Interviewer: The target is the Hpt domain-containing protein from Candidatus Kryptonium thompsoni.

Target sequence: MGDIPADEWKKLIKFFIDTAEEKVNQMKKALETKDLKVIQLYAHQLKGSGEAFGFQEITEISELIEQKCILDSCSDDELCKMIQKLSDTIEKFKSRYIN

Starting nanobody, numbered sequentially: QVQLVESGGGLVQAGGSLRLSCAVSGRTDSVISVGWFRQAPGKEREFVATIGWDIPRTLYADSVKGRFTISRDTAKNMVFLQMNSLKIEDTALYYCAVIRNVDYLNGRRPEEYDYWGQGTQVTVSS

This is the structural model for those sequences.
């Protein structure tokens, strides 16, 4: 990522955060029905876009969620906690970057 | 409500290296970027490098590219400036500073920075 003007960079960050919120909301809904494939899909998408933007924390949490869904290797409670951590992280960035 | 404390300055021979540290405390939840500036006697404060807090994009002044590296450790609330191949012209008081306004993400100007440290002296001798 080169020298993007600050106002354009702010718009890109806002777009990322808005779409990340929606994906996390869909993960929360999918957890209610234990639909691991939907959770996996949105986690995979957030990992990819997090890498592209450089949001390391979002990328790392999303990768963990994706891996746990692929392996079917954690309880619903553990998955809920990881999804909530991702949600909390996105809200933190929203408050920093979107007034 | 953000406090910044620089350390790591000192006297070094030309060609040598120093690592500066900046401890960031207080309301760190509002930090967007952290930058390093320097001021030589009789000169205006000059941009050196900046790094984004959550997105660690870096920008450097042309005069330090390839010699200086900015990095940060968000778990420890620290920012570092590794200075290699130091020149006599690098002699200055080095300040770290914080941007809290998202409109200044690429901030290269001192007026874009909200909080400043007291500075740490770097002196490069021949």
């Amino acid at each position: 990522m080169g020298d993007i003007p600050a106002d354009e960079w702010k718009k890109l960050i806002k777009f990322f955060i808005d779409t990340a919120e929606e994906k996390v909301n869909q993960m929360k809904k999918a957890l209610e029905t234990k639909d691991l494939k939907v959770i996996q899909l949105y986690a995979h998408q957030l990992k990819g876009s997090g890498e592209a933007f450089g949001f390391q924390e979002i990328t790392e949490i999303s990768e963990l969620i994706e891996q746990k869904c692929i392996l079917d290797s954690c309880s619903d409670d553990e998955l809920c906690k990881m999804i909530q951590k991702l949600s909390d992280t996105i809200e933190k960035f929203k408050s920093r970057y979107i007034n | 409500q953000v406090q910044l404390v620089e350390s790591g300055g000192g006297l070094v021979q030309a060609g040598g290296s120093l690592r500066l540290s900046c401890a960031v405390s207080g309301r760190t939840d509002s930090v967007i970027s952290v930058g390093w500036f320097r001021q030589a006697p009789g000169k205006e404060r000059e941009f050196v490098a900046t790094i984004g807090w959550d997105i660690p994009r870096t920008l450097y002044a042309d005069s330090v590219k390839g010699r200086f590296t900015i990095s940060r450790d968000t778990a420890k609330n620290m920012v570092f400036l590794q200075m290699n191949s130091l020149k006599i012209e690098d002699t200055a008081l080095y300040y770290c500073a914080v941007i809290r306004n998202v409109d200044y993400l690429n901030g290269r100007r001192p007026e874009e920075y909200d909080y400043w440290g007291q500075g740490t002296q770097v002196t490069v001798s021949s």

Designer: Every structure and effect here is computed by predicting the complex, and none is measured.

Interviewer: What does p.Ile55Glu + p.Asn106Gly do to the binder?

Designer: The modelled interaction gets weaker, with no reliable placement on the target. Ile55 in CDR2 normally rests against target Trp9, Ile13, Gly54 and Phe55, a greasy patch that probably suits a charge poorly. Binder Asn106 only grazes target Ile4, but its mutation may contribute.

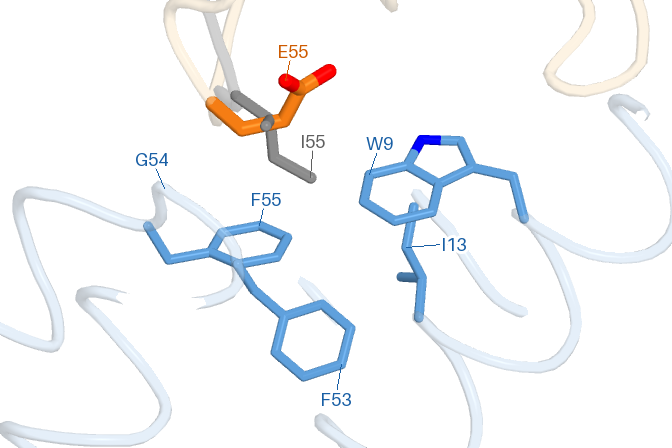
p.Ile55Glu near target Trp9, Ile13 and Phe55, with the old side chain gray, the new one orange and target residues blue. These views use one predicted model apiece and draw its polar contacts as dashes; some don't hold up in repeat predictions, and the text doesn't count them.

Interviewer: And p.Asp29Leu + p.Asp103Phe?

Designer: They weaken the modelled interaction and leave the pose uncertain. Phenylalanine cannot replace the salt bridge from Asp103 in CDR3 to target Lys10. Asp29 in CDR1 hydrogen-bonds to target Arg96 through its backbone, so leucine's effect is less obvious.

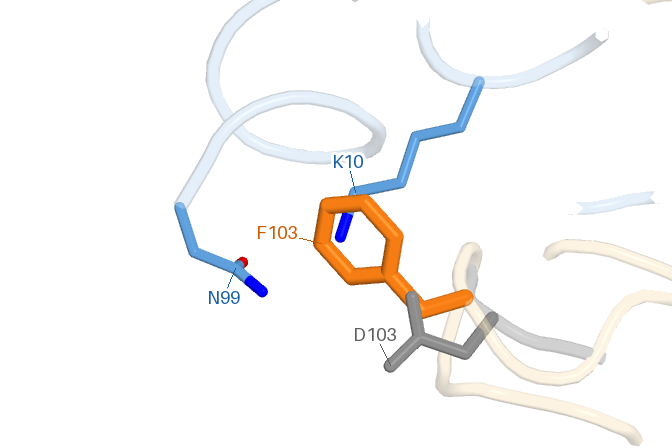
p.Asp103Phe, overlaid on the earlier pose, near target Lys10.

Interviewer: How does p.Asp54Asn + p.Leu59Ser fare?

Designer: The modelled interaction is weaker, without a dependable pose. Binder Asp54 lies against target Phe93, forms a salt bridge with Arg96 and hydrogen-bonds to Tyr97. Asparagine removes its charge, while serine shortens a side chain that brushes target Asp3. Either could matter.

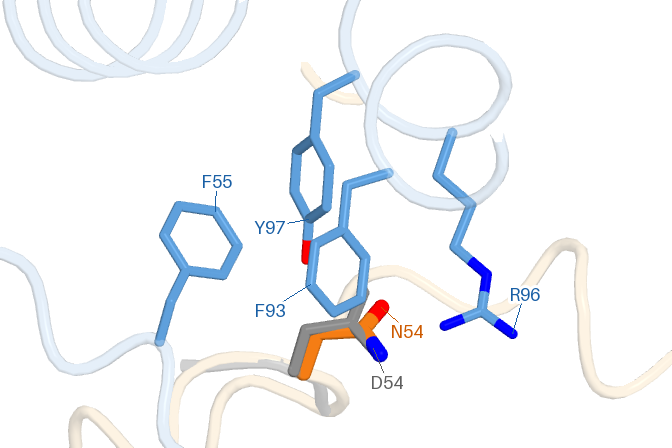
p.Asp54Asn, overlaid on the earlier pose, with target Phe93, Arg96 and Tyr97.

Interviewer: What about p.Asp103Glu + p.Asn106Gly + p.Pro110Val in CDR3?

Designer: The result is a weaker modelled interaction and no settled pose. Glutamate keeps the charge that pairs with target Lys10, but reaches farther. Binder Pro110 has no consistent target contact, so loop shape may be involved, as glycine and valine both add flexibility here.

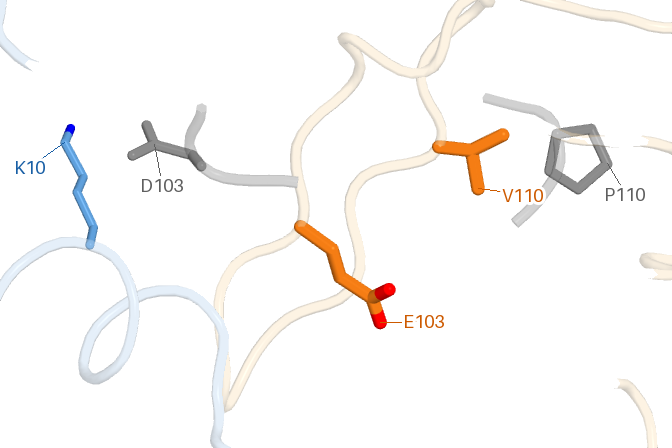
p.Asp103Glu + p.Pro110Val, overlaid on the earlier pose, with target Lys10.

Interviewer: Next is p.Val31Ile + p.Leu105Ile.

Designer: The modelled interaction gets stronger, and this becomes the working design. Ile105 keeps leucine's contact with target Trp9 and adds Ala6, suggesting a closer fit to that helix. Ile31 brushes target Arg96, where valine had no consistent contact. Binder Arg57 also gains a hydrogen bond to the target's Ile4 backbone. Neither mutation can take sole credit.

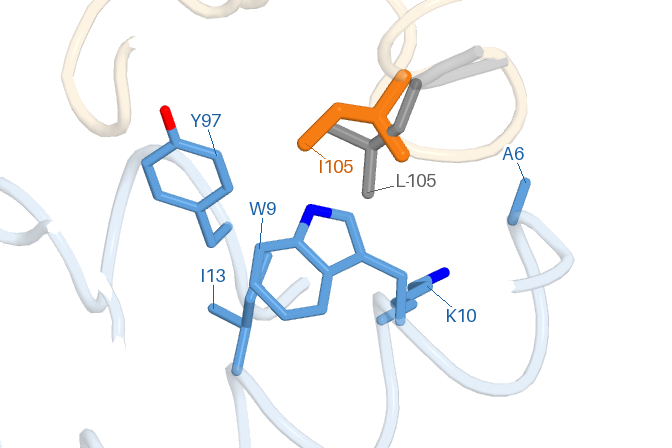
p.Leu105Ile beside target Ala6 and Trp9.

Interviewer: On that background, p.Ile32Val + p.Ile55Tyr + p.Arg108Tyr?

Designer: The modelled interaction weakens sharply, and the pose becomes unreliable. Valine offers less surface than Ile32 to target Arg96 and Tyr97, tyrosine may crowd the patch Ile55 fills, and replacing Arg108 removes the starting design's salt bridge to target Asp3.

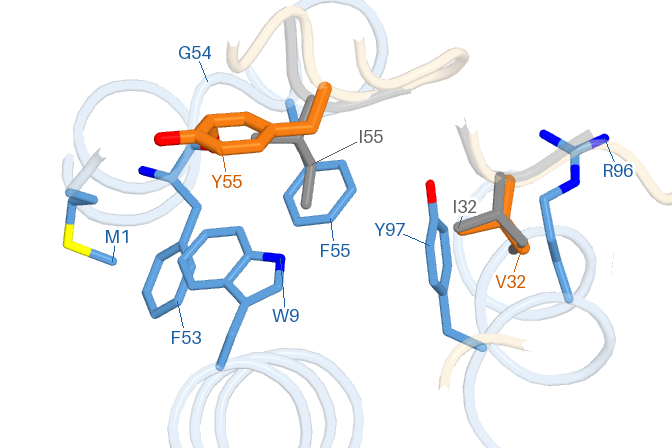
p.Ile55Tyr + p.Ile32Val with target Trp9, Phe55, Arg96 and Tyr97.

Interviewer: What does p.Arg57Pro do alone?

Designer: It makes the modelled interaction weaker, with no trustworthy pose. Binder Arg57 lies against target Trp9 and hydrogen-bonds to the backbone of Met1, Gly2 and Ile4. Proline has neither the reach nor the donors for that, and may also distort CDR2.

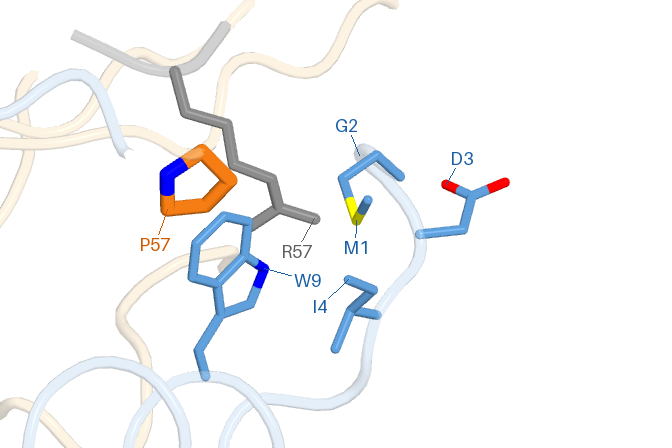
p.Arg57Pro near target Met1, Gly2, Ile4 and Trp9.

Interviewer: And p.Asp54Asn + p.Pro56Gln + p.Leu59Phe?

Designer: The modelled interaction stays about level, so the working design stands. Asn54 trades the salt bridge with target Arg96 for a hydrogen bond. Gln56 makes a backbone hydrogen bond with target Gly54, and Phe59 covers target Met1 and Gly2, where the old residues made only glancing contacts. Binder Ile55 and Ile105, however, leave target Trp9. Gains and losses may cancel.

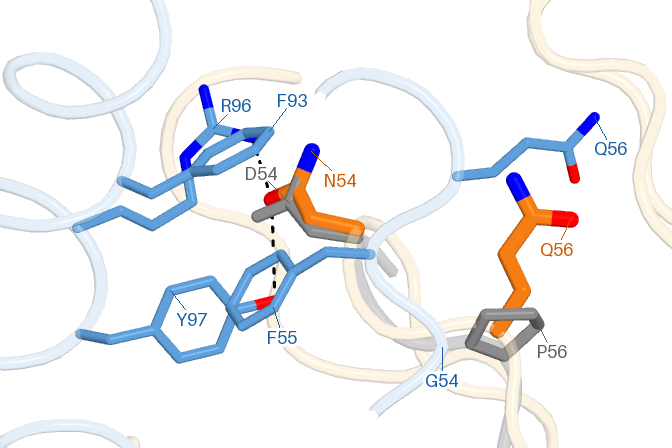
p.Asp54Asn + p.Pro56Gln with target Gly54, Arg96 and Tyr97.

Interviewer: What happens with p.Asp29Trp + p.Trp53Gly + p.Ile55Glu?

Designer: A much weaker modelled interaction, lacking a clear pose. Glutamate again replaces the hydrophobic Ile55. Binder Trp53 only skims target Arg96, but its bulk may support CDR2, and tryptophan at 29 could disturb the backbone bond to that same arginine.

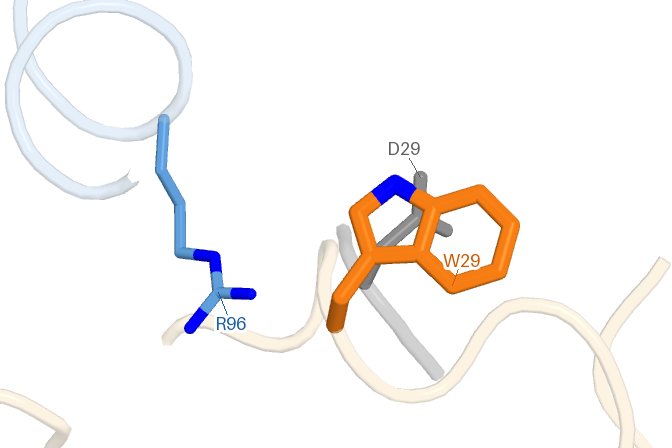
p.Asp29Trp, overlaid on the earlier pose, near target Arg96.

Interviewer: And p.Pro56Arg by itself?

Designer: The modelled interaction gets much stronger, giving a new working design. Proline merely grazed target Gly54. Arginine has a backbone NH, which proline lacks, and forms a backbone hydrogen bond with that glycine, while its side chain makes a salt bridge with target Glu51. Binder Asn106 also bonds to the target's Ile4 backbone, and Leu59 settles against target Gly2. These gains apparently outweigh lost packing of binder Ile55 on target Trp9 and binder Val102 on target Tyr97.

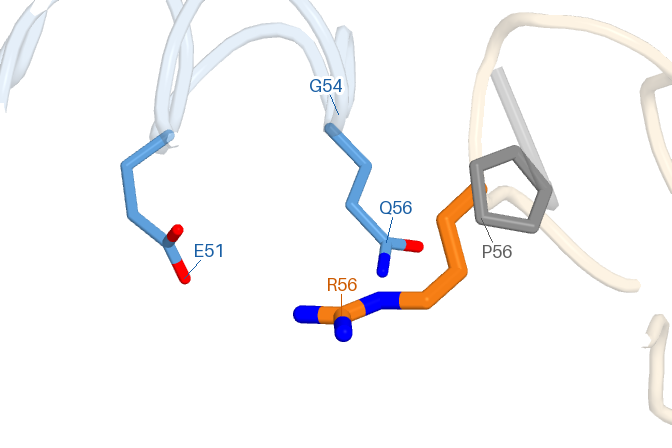
p.Pro56Arg with target Glu51 and Gly54.

Interviewer: From there, p.Gly52Asn + p.Val102Pro + p.Ile105Leu?

Designer: The modelled interaction becomes far weaker. Position 102 shifts from target Lys10 to Tyr97, and position 105 keeps target Trp9 but exchanges Ala6 for Tyr97, suggesting that CDR3 slides from its seat. Asn52, like glycine, makes no steady target contact.

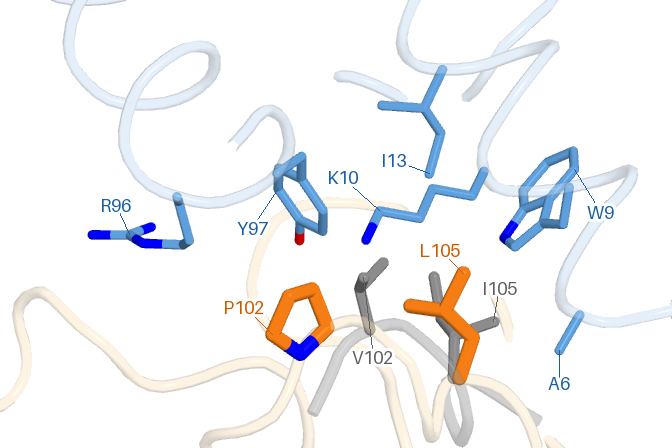
p.Ile105Leu + p.Val102Pro with target Ala6, Trp9, Lys10 and Tyr97.

Interviewer: How about p.Asp54Gln + p.Arg57Tyr + p.Leu59Lys?

Designer: These greatly weaken the modelled interaction, and no firm pose emerges. Glutamine removes the charge facing target Arg96, tyrosine is unlikely to reproduce Arg57's bond to the target's Gly2 backbone, and lysine puts a charge where Leu59 rested on that glycine.

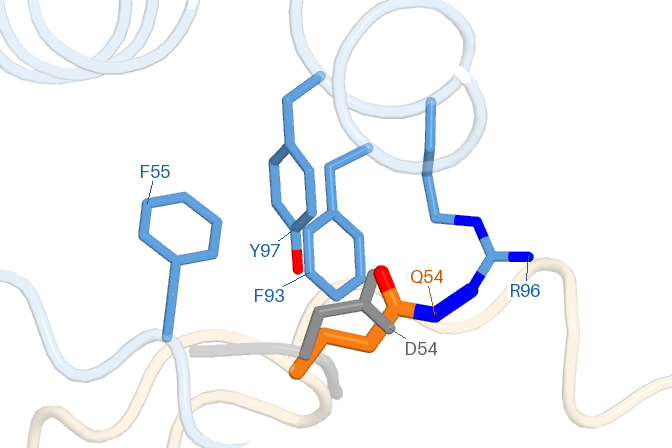
p.Asp54Gln among target Phe55, Phe93, Arg96 and Tyr97.

Interviewer: And p.Ser30Arg + p.Asp54Asn?

Designer: Much weaker is the prediction for this interaction, with the pose in doubt. Binder Ser30 lightly touches target Arg96, so the pair adds a positive charge near that arginine while removing its acidic partner. Repulsion is plausible. Asn54 was tolerated in one earlier combination, so context seems to matter.

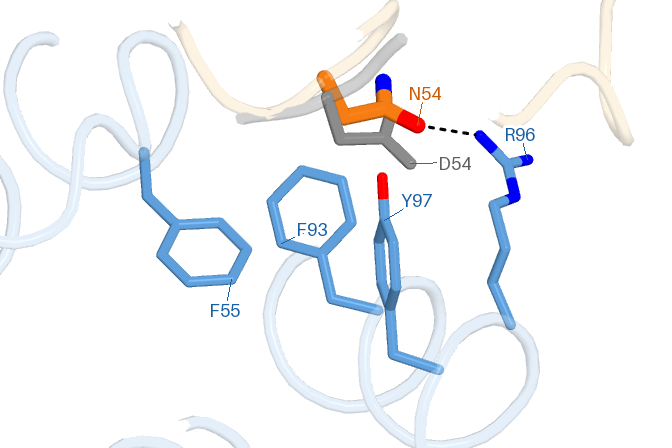
p.Asp54Asn beside target Arg96 and Tyr97.

Interviewer: What comes of p.Thr28Met + p.Ser33Thr + p.Gly52Leu?

Designer: The modelled interaction strengthens, and all three join the working design. Leu52 reaches target Trp9, where glycine had no steady contact, plausibly burying more of the ring. Binder Ile55 adds target Phe53, and Arg56 bonds to the target's Glu51 backbone, though Asp54 loses some packing on target Arg96. Met28, like threonine, only grazes that arginine, and Thr33 stays off the target. Leu52 is the likeliest contributor, but no variant isolates it.

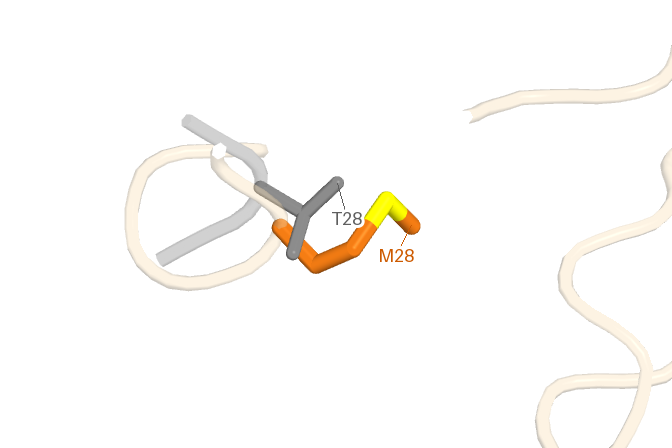
p.Thr28Met, with no target residue close enough to be drawn.

Interviewer: Then p.Val102Trp + p.Asn106Val?

Designer: The modelled interaction turns far weaker and has no convincing pose. Tryptophan may be too large for Val102's place against target Lys10. Binder Asn106 now hydrogen-bonds to target Trp9 and the Ile4 backbone, which valine's side chain cannot do.

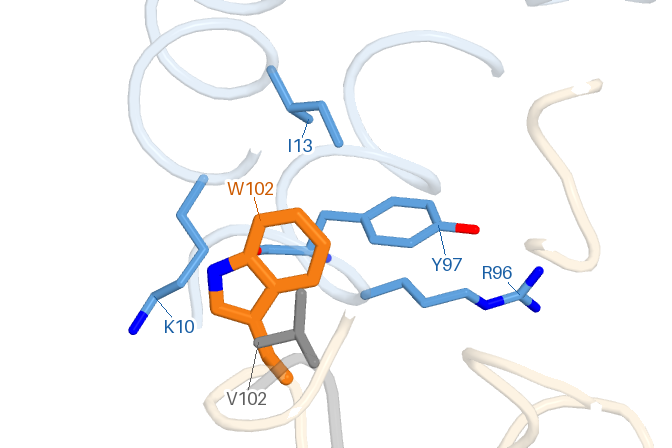
p.Val102Trp near target Lys10, Ile13 and Tyr97.

Interviewer: And p.Asp29Arg + p.Ile55Gly + p.Asn106Asp?

Designer: They leave the modelled interaction much weaker and the placement unresolved. Glycine strips away Ile55's hydrophobic packing, Arg29 brings a like charge toward target Arg96, and aspartate lacks Asn106's side-chain hydrogen bond donor. Their shares cannot be separated.

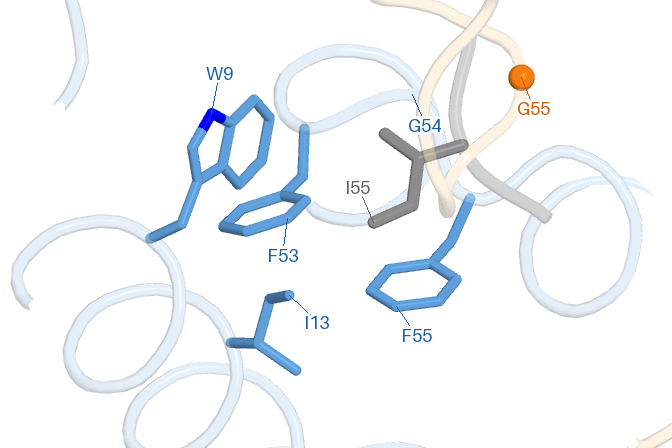
p.Ile55Gly, overlaid on the earlier pose, with target Trp9, Ile13, Phe53 and Phe55.

Interviewer: Which design comes out best overall?

Designer: The one carrying p.Thr28Met + p.Val31Ile + p.Ser33Thr + p.Gly52Leu + p.Pro56Arg + p.Leu105Ile. Its modelled interaction is much stronger than the starting design's, and its interface is confidently predicted.

Its sequence is: QVQLVESGGGLVQAGGSLRLSCAVSGRMDSIITVGWFRQAPGKEREFVATILWDIRRTLYADSVKGRFTISRDTAKNMVFLQMNSLKIEDTALYYCAVIRNVDYINGRRPEEYDYWGQGTQVTVSS

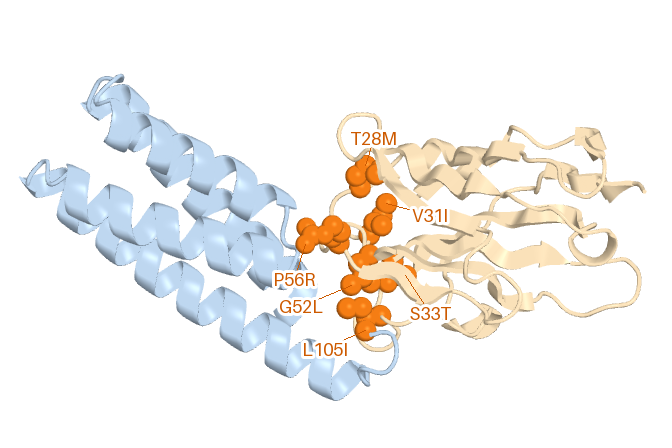
The whole final complex, target pale blue and binder pale orange, with side chains that differ from the start as orange spheres.

Interviewer: What does this target want from a binder?

Designer: The predictions favor branched hydrophobic side chains around target Trp9, supplied by binder Leu52, Ile55 and Ile105, with Ile55 also covering target Ile13, Phe53 and Phe55. Binder Ile32 packs against target Arg96 and Tyr97, and the compact Val102 against target Lys10.

Around that packing, they favor aspartates at binder positions 54 and 103, pairing with target Arg96 and Lys10. Binder Arg56, the clearest single gain, bonds to the target's backbone at Glu51 and Gly54, while binder Arg57 and Asn106 hold the backbone of the target's N-terminal segment.

They disfavor proline at binder positions 56 and 57. With less certainty, since these mutations came in groups, they also argue against charge, aromatic bulk or glycine at 55, proline or tryptophan at 102, replacing Asn106, and adding positive charge near target Arg96.